# Editing a minibinder against MobC

The target is MobC, a plasmid mobilization relaxosome protein from Methylococcaceae.

Target sequence: MTQPLSKRLNFRIDETTYDAFEAKVSAANLTRSEFFRDIILNNRTQVVARKITTDHTKQALFFLNKTSNNINQLAKAANTAQQAGKITDKLYISVLESLDKQNQLLQAFLDHVN

The site is mostly helical and runs roughly from D55 to L106, mixing greasy side chains with polar and charged ones.

Our 87-residue starting binder: SKEFKEMEKRYDKAMSELVKRLKKRGFSEEEIKTLSSMVDLVGFRKGIEALEDFANFVIEVAEAGEYEDFKDLVAKLFKEFVKVVNS

Computed backbone of the complex, before any changes:
């Protein structure tokens, strides 16, 4: 019993991949849906799962482990310098904005790693 | 990978030299932690080459001694920090 077609996939692919897909569909004398079903359900070639730990990710994790409390440490240092009159209000704000951006990037990175 | 191991070696060398030079200048452990934290965040934002450059900058400023106290040193270094991480 064939199941009804009830799901739609929408994504973009490059021209080279598209041309290869159309050639294979044409050669098989199948509809695009039939061809896609066949390669997913019956094809023994496996797509190798990509690890999220590339060299770039490993470098970022390395620095993350070195900086776990660094944002708070620097915010305290900036506040102390500002209260002592050693840092202008403009620079103090710029430091806090840079640390907040750092915190946002850290959180976004942690969300993507796992 | 060999590239990651080389980066780790460069990091350890740069940070060891930074800590060594700051200890020689009489900075406390907490002061060294603060300055090292700044260098680490530069590395996170801009990579190992920027970390090395900023670590050397911190050493140069600390050894020149042209600051009133640690808070003033931090203020001077924050000027360059913001510039580097926003470049």
């Amino acid at each position: 019993m064939t199941q009804p077609l009830s799901k739609r996939l929408n994504f973009r692919i490059d021209e080279t991949t598209y041309d290869a897909f159309e050639a294979k569909v044409s050669a098989a004398n199948l509809t695009r849906s039939e061809f896609f079903r066949d390669i997913i359900l019956n094809n023994r070639t496996q797509v190798v799962a990509r690890k999220i730990t590339t060299d770039h990710t490993k470098q970022a994790l390395f620095f993350l482990n070195k900086t776990s409390n660094n944002i708070n440490q620097l915010a305290k240092a900036a506040n102390t310098a500002q209260q002592a009159g050693k840092i202008t209000d403009k620079l103090y704000i710029s430091v806090l904005e840079s640390l907040d951006k750092q915190n946002q990037l850290l959180q976004a990175f942690l969300d993507h790693v796992n | 990978s060999k590239e990651f191991k080389e980066m780790e070696k460069r990091y350890d060398k740069a940070m060891s030299e930074l800590v060594k030079r700051l200890k020689k200048r009489g900075f406390s452990e907490e002061e060294i932690k603060t300055l090292s934290s700044m260098v680490d965040l530069v590395g996170f934002r801009k990579g190992i080459e920027a970390l090395e450059d900023f670590a050397n900058f911190v050493i140069e400023v600390a050894e020149a001694g042209e600051y009133e106290d640690f808070k003033d040193l931090v203020a001077k270094l924050f000027k360059e920090f913001v510039k580097v991480v926003n470049s």

Every structure and outcome here is computed, and nothing is measured. Each trial edits the binder and is compared with the baseline, the best design so far.

## S37→G and K79→R

Are S37→G and K79→R favourable for binding? They are predicted to be neutral, so the baseline stands. Glycine gives up the serine's hydrogen bond to target N70 in helix 2, while arginine in helix 4 rests on target L91 as lysine did. That bond appears dispensable in this pairing.

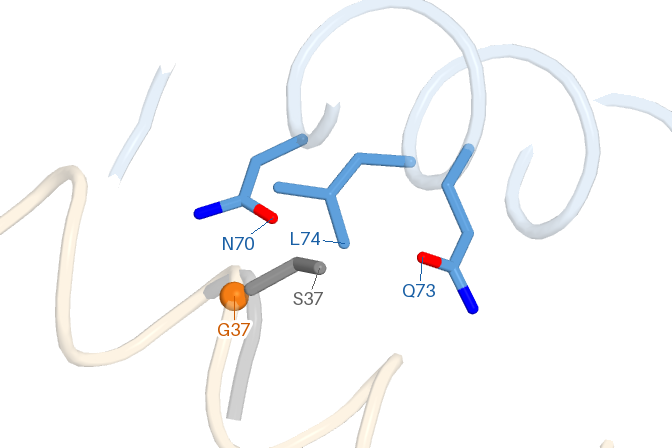
S37→G beside target N70, Q73 and L74, with the old side chain gray, the new one orange and target residues blue. Here and below, any dashes link polar atoms that lie close in one sampled model; some don't hold up in repeat predictions, and the text doesn't count them.

## G43→D and R45→Q

What happens with G43→D and R45→Q? Predicted binding falls sharply, and no reliable complex emerges. In helix 2, G43 grazes target F63, while R45 hydrogen-bonds to target Q102. An acid beside an aromatic ring could be costly, but we cannot separate the edits.

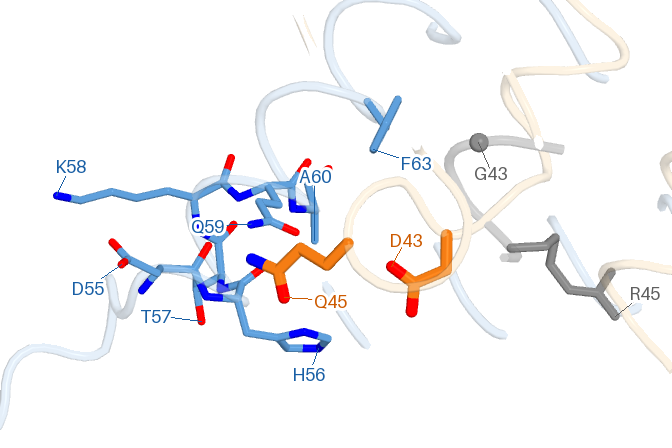
G43→D and R45→Q laid onto the baseline's pose, near target H56, Q59 and F63.

## D40→E

Does D40→E tighten or loosen the modelled complex? Neither, so the baseline stays. Aspartate only brushes the target, whereas the longer glutamate reaches from helix 2 to pack on target T67. An added contact need not be an improvement.

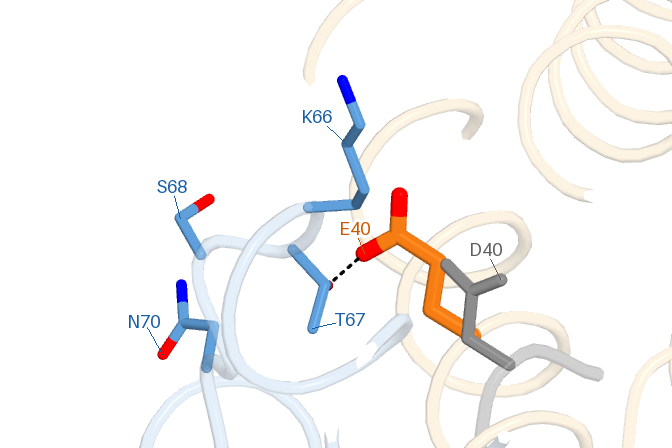
D40→E near target K66, T67 and N70.

## D40→S and G43→S

Do D40→S and G43→S hurt binding? No, the prediction is essentially unchanged. The serines turn glancing contacts into packing against target T67 and F63, respectively. Small polar groups seem tolerated here, but neither is kept.

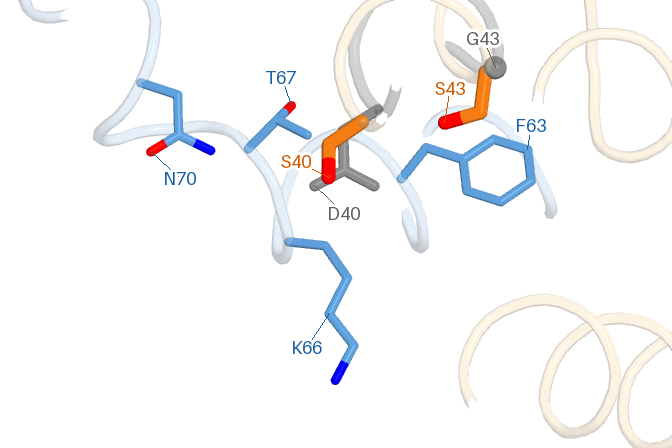
D40→S and G43→S with target F63, K66, T67 and N70.

## N86→H

Is N86→H a favourable change? It is neutral in the model and is dropped. Near the end of helix 4, asparagine skims target S98 and histidine hydrogen-bonds to it. Such a bond may merely replace one with water.

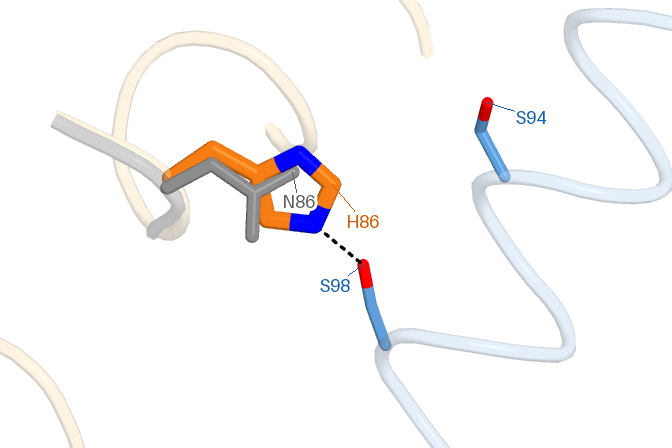
N86→H beside target S94 and S98.

## D72→Y

Suppose we introduce D72→Y: what follows? Predicted binding stays put, as does the baseline. Tyrosine in helix 4 lies against target K86, which aspartate hardly reaches. Binder A75 loses its contact with that lysine, and F44 loses target Q102, perhaps cancelling any gain.

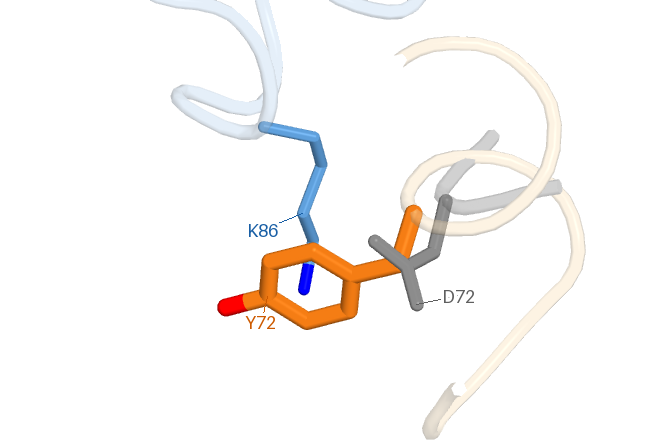
D72→Y beside target K86.

## S1→Y

Does S1→Y tighten or loosen the complex? It loosens it in the model and is dropped. The terminal serine hydrogen-bonds to target D55, while tyrosine finds no stable partner. Losing that bond may outweigh gains elsewhere, including a salt bridge from binder E3 to target K58.

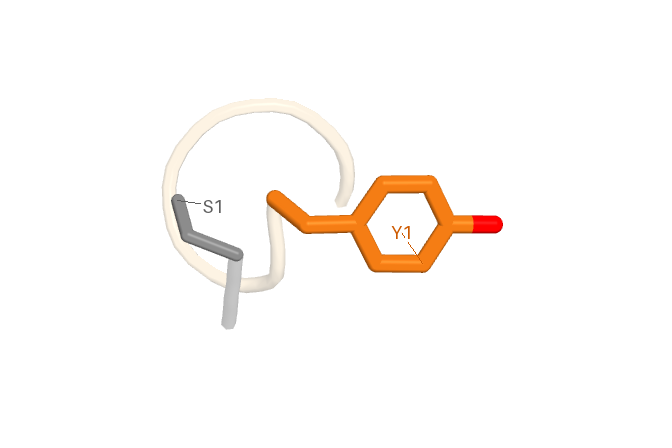
S1→Y with the old binder laid onto the new pose and no target residue near enough to draw.

## Y11→D and F78→Y

Do Y11→D and F78→Y hurt binding? Yes, badly: the prediction cannot place the binder with confidence. Y11 in helix 1 covers target F62, F63 and K66, and F78 in helix 4 sits against target L74, A78 and V95. Both edits bring polar groups to greasy surfaces, so either could be responsible.

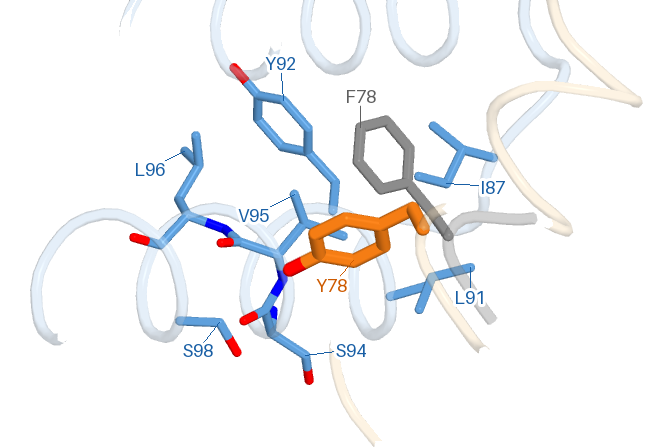
F78→Y laid onto the baseline's pose, near target I87, L91 and V95.

## R45→S

Is R45→S favourable? Yes, predicted binding improves, and this becomes the baseline. Arginine contacts target Q102 and L105 but holds its positive charge close to target K101. Serine removes that repulsion, and its backbone hydrogen-bonds to target H56. Binder F44 also gains target A60 and T67, and E3 pairs with target K58.

Charge relief plausibly helps. Yet glutamine also removes the charge and fares poorly alongside G43→D, so either that partner is to blame or serine's small size matters too.

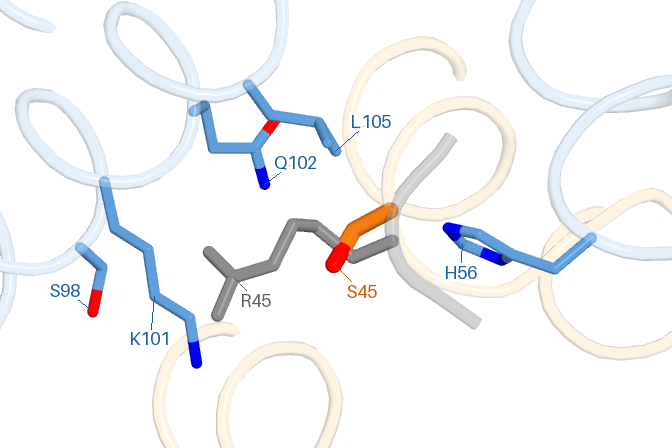
R45→S among target H56, K101, Q102 and L105.

## A14→K and D40→E

What happens when we add A14→K and D40→E? Predicted binding holds level, and the baseline stays. Position 14 in helix 1 has no lasting target contact either way. Binder D40 now hydrogen-bonds to target N70, and glutamate simply preserves that bond.

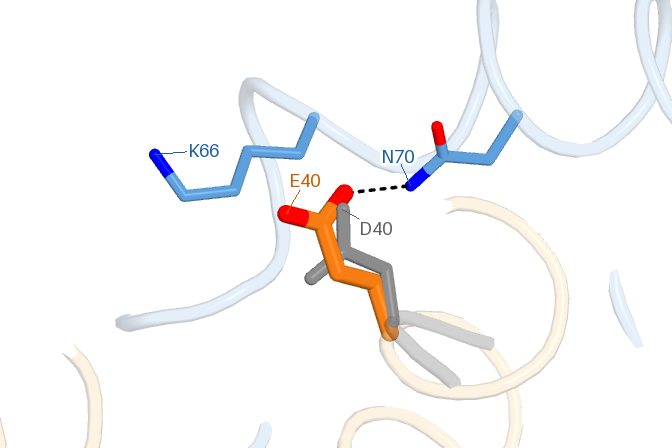
D40→E near target K66 and N70.

## F44→Y and D69→L

Do F44→Y and D69→L tighten or loosen the modelled complex? They loosen it greatly. F44 in helix 2 meets a broad patch including target F63, L105, L106 and F109. Tyrosine keeps most of it and hydrogen-bonds to the L106 backbone, but loses F109. Leucine in the binder's loop forfeits the salt bridge to target K86, and neighbouring E68 loses its own. Either disruption could explain the fall.

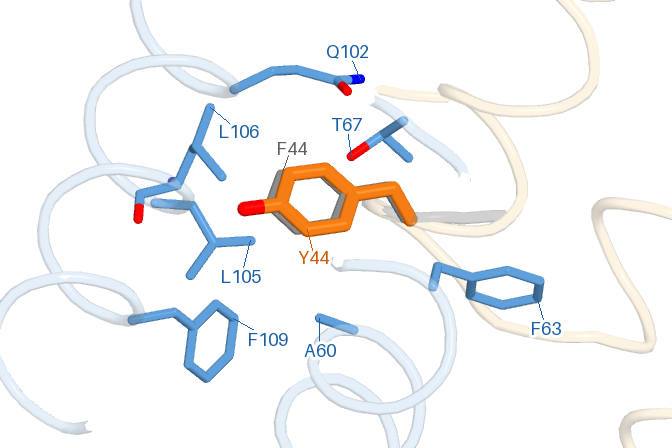
F44→Y among target F63, L105, L106 and F109.

## E8→M and S37→L

Do E8→M and S37→L hurt binding? Yes, the predicted loss is large. Methionine in helix 1 keeps glutamate's contact with target F62. Leucine packs where serine did but cannot hydrogen-bond to target N70, and binder K33 and T34 lose hold of target Q73. Since glycine also lacks that bond without evident harm, bulk is the likelier problem at 37.

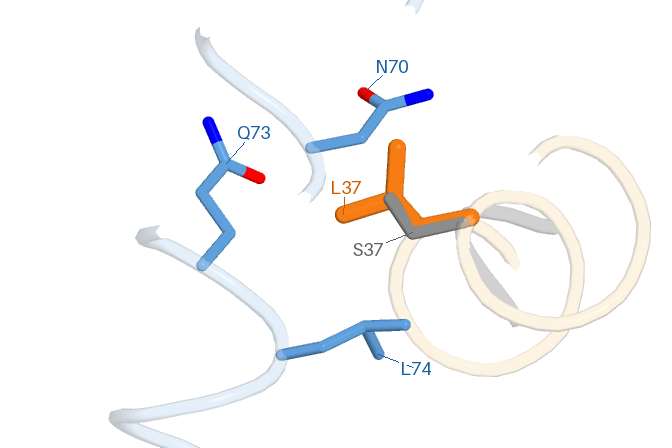
S37→L against target N70, Q73 and L74.

## S37→L and F44→D

Are S37→L and F44→D favourable? No, they are predicted to be strongly unfavourable. Aspartate hydrogen-bonds to target T67 but abandons most of the ring's hydrophobic patch. With leucine at 37, the same contacts to target Q73 vanish again, which suggests crowding, though neither edit is isolated.

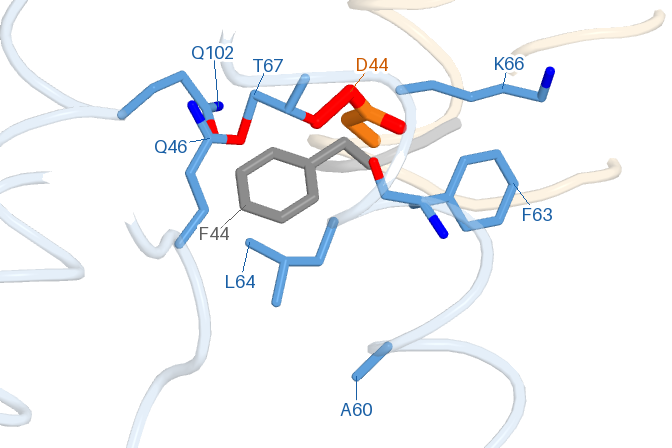
F44→D near target F63, L64 and T67.

## D40→E and D72→Q

What happens with D40→E and D72→Q? Predicted binding increases, and both enter the baseline. Glutamate keeps the hydrogen bond to target N70, and glutamine, like aspartate, only grazes target K86. The contacts do not explain the gain. The earlier neutral trials of D40→E hint at glutamine or the combination.

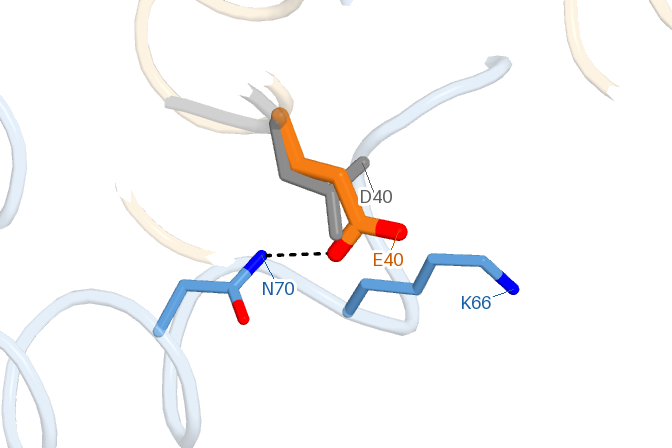
D40→E beside target K66 and N70.

## E30→R and F78→Y

Do E30→R and F78→Y tighten or loosen the complex? They loosen it severely in the model, leaving no trustworthy pose. The edits replace a helix 2 glutamate that hydrogen-bonds to target Q73 and add a hydroxyl near target L74 and V95. This second collapse involving F78→Y suggests an unwelcome polar group, although it always has a partner edit.

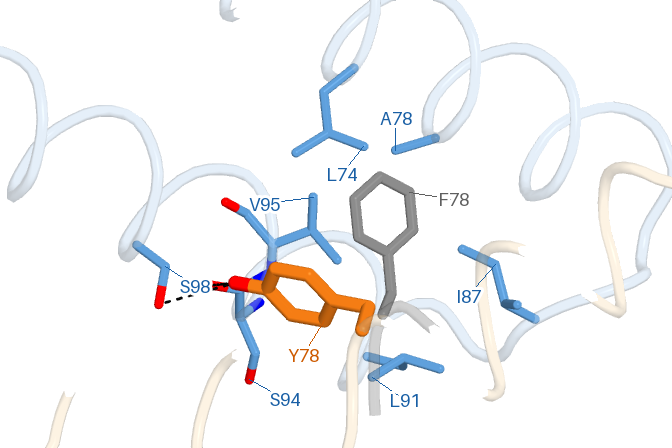
F78→Y among target L74, A78, L91 and V95.

## F44→N and F81→D

Do F44→N and F81→D hurt binding? Yes, heavily, and no convincing complex is predicted. F44 covers the patch around target F63, and F81 in helix 4 touches target L74 and L99. Small polar replacements probably leave both greasy surfaces poorly covered.

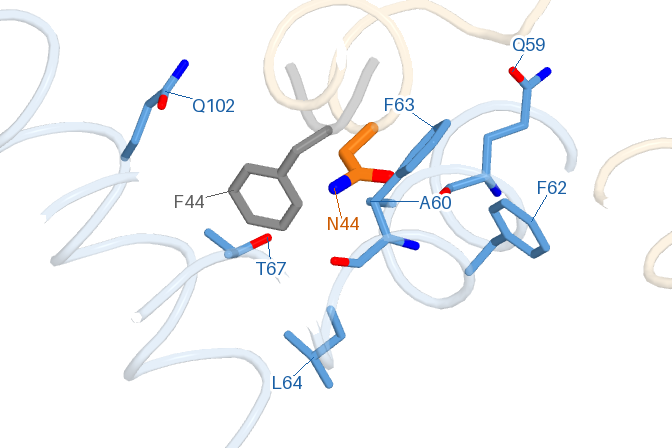
F44→N laid onto the baseline's pose, near target A60, F63 and T67.

## G43→N and V85→I

Are G43→N and V85→I favourable? Yes, the prediction improves, and both join the baseline. Asparagine only skirts target F62 and F63, while isoleucine in helix 4 packs on target Q102, which valine scarcely reaches. Binder S1 also hydrogen-bonds to target D55, though L41 loses some packing. A snugger fit at 85 may help, but the credit cannot be divided.

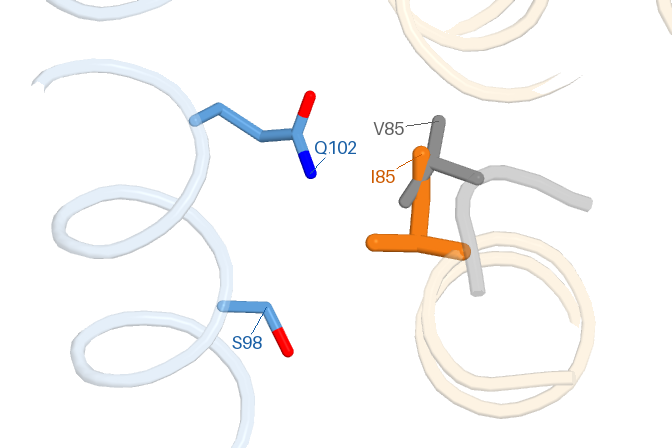
V85→I beside target S98 and Q102.

## I85→Y

What happens if we introduce I85→Y? Predicted binding drops steeply, and the baseline stands. Tyrosine still touches target Q102, but neighbouring binder N86 loses its hydrogen bond to target S98. The ring is probably too large for a space that suits valine and isoleucine.

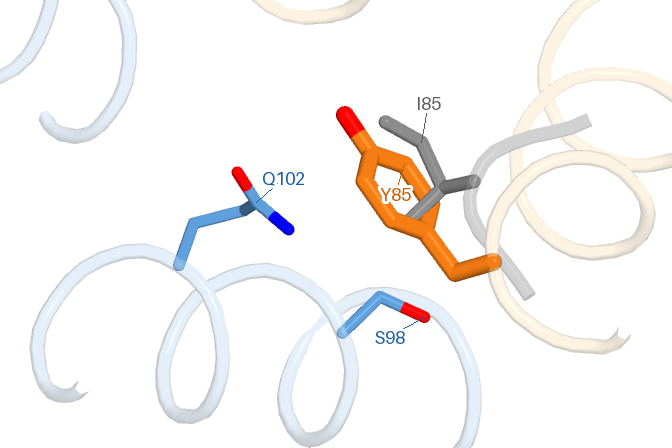
I85→Y beside target S98 and Q102.

## What this target wants

The best design carries D40→E, G43→N, R45→S, D72→Q and V85→I. It is predicted to bind far better than the start, with a confidently modelled interface.

Its sequence: SKEFKEMEKRYDKAMSELVKRLKKRGFSEEEIKTLSSMVELVNFSKGIEALEDFANFVIEVAEAGEYEDFKQLVAKLFKEFVKVINS

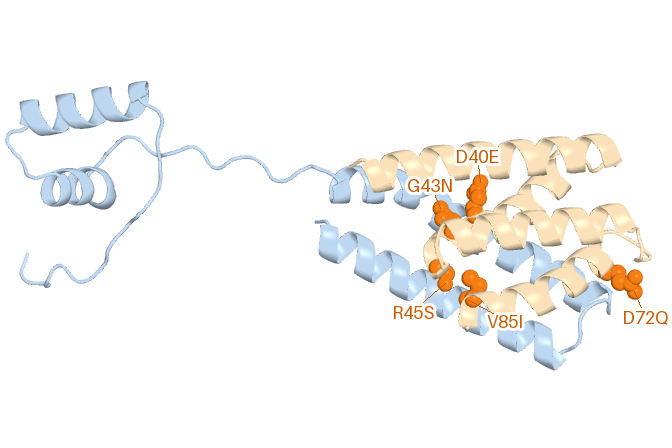
The final complex, with the target pale blue, the binder pale orange and changed side chains as orange spheres.

The predictions favour an aromatic core: binder F4 and Y11 on target F62, F44 on target F63, L105 and L106, and F78 and F81 around target L74. Every trial that makes position 11, 44, 78 or 81 more polar fares much worse, although each includes a second edit.

Around that core, the models favour serine at binder position 1 for target D55, a small side chain at 37 near target N70, and acids at 68 and 69 facing target K86. Position 45 does best with small, uncharged serine, and 85 suits a medium aliphatic side chain against target Q102. Positions 40 and 72 are more forgiving.

The predictions argue against tyrosine at 1 or 85, arginine beside target K101 and, less certainly, bulk at 37 or an acid at 43.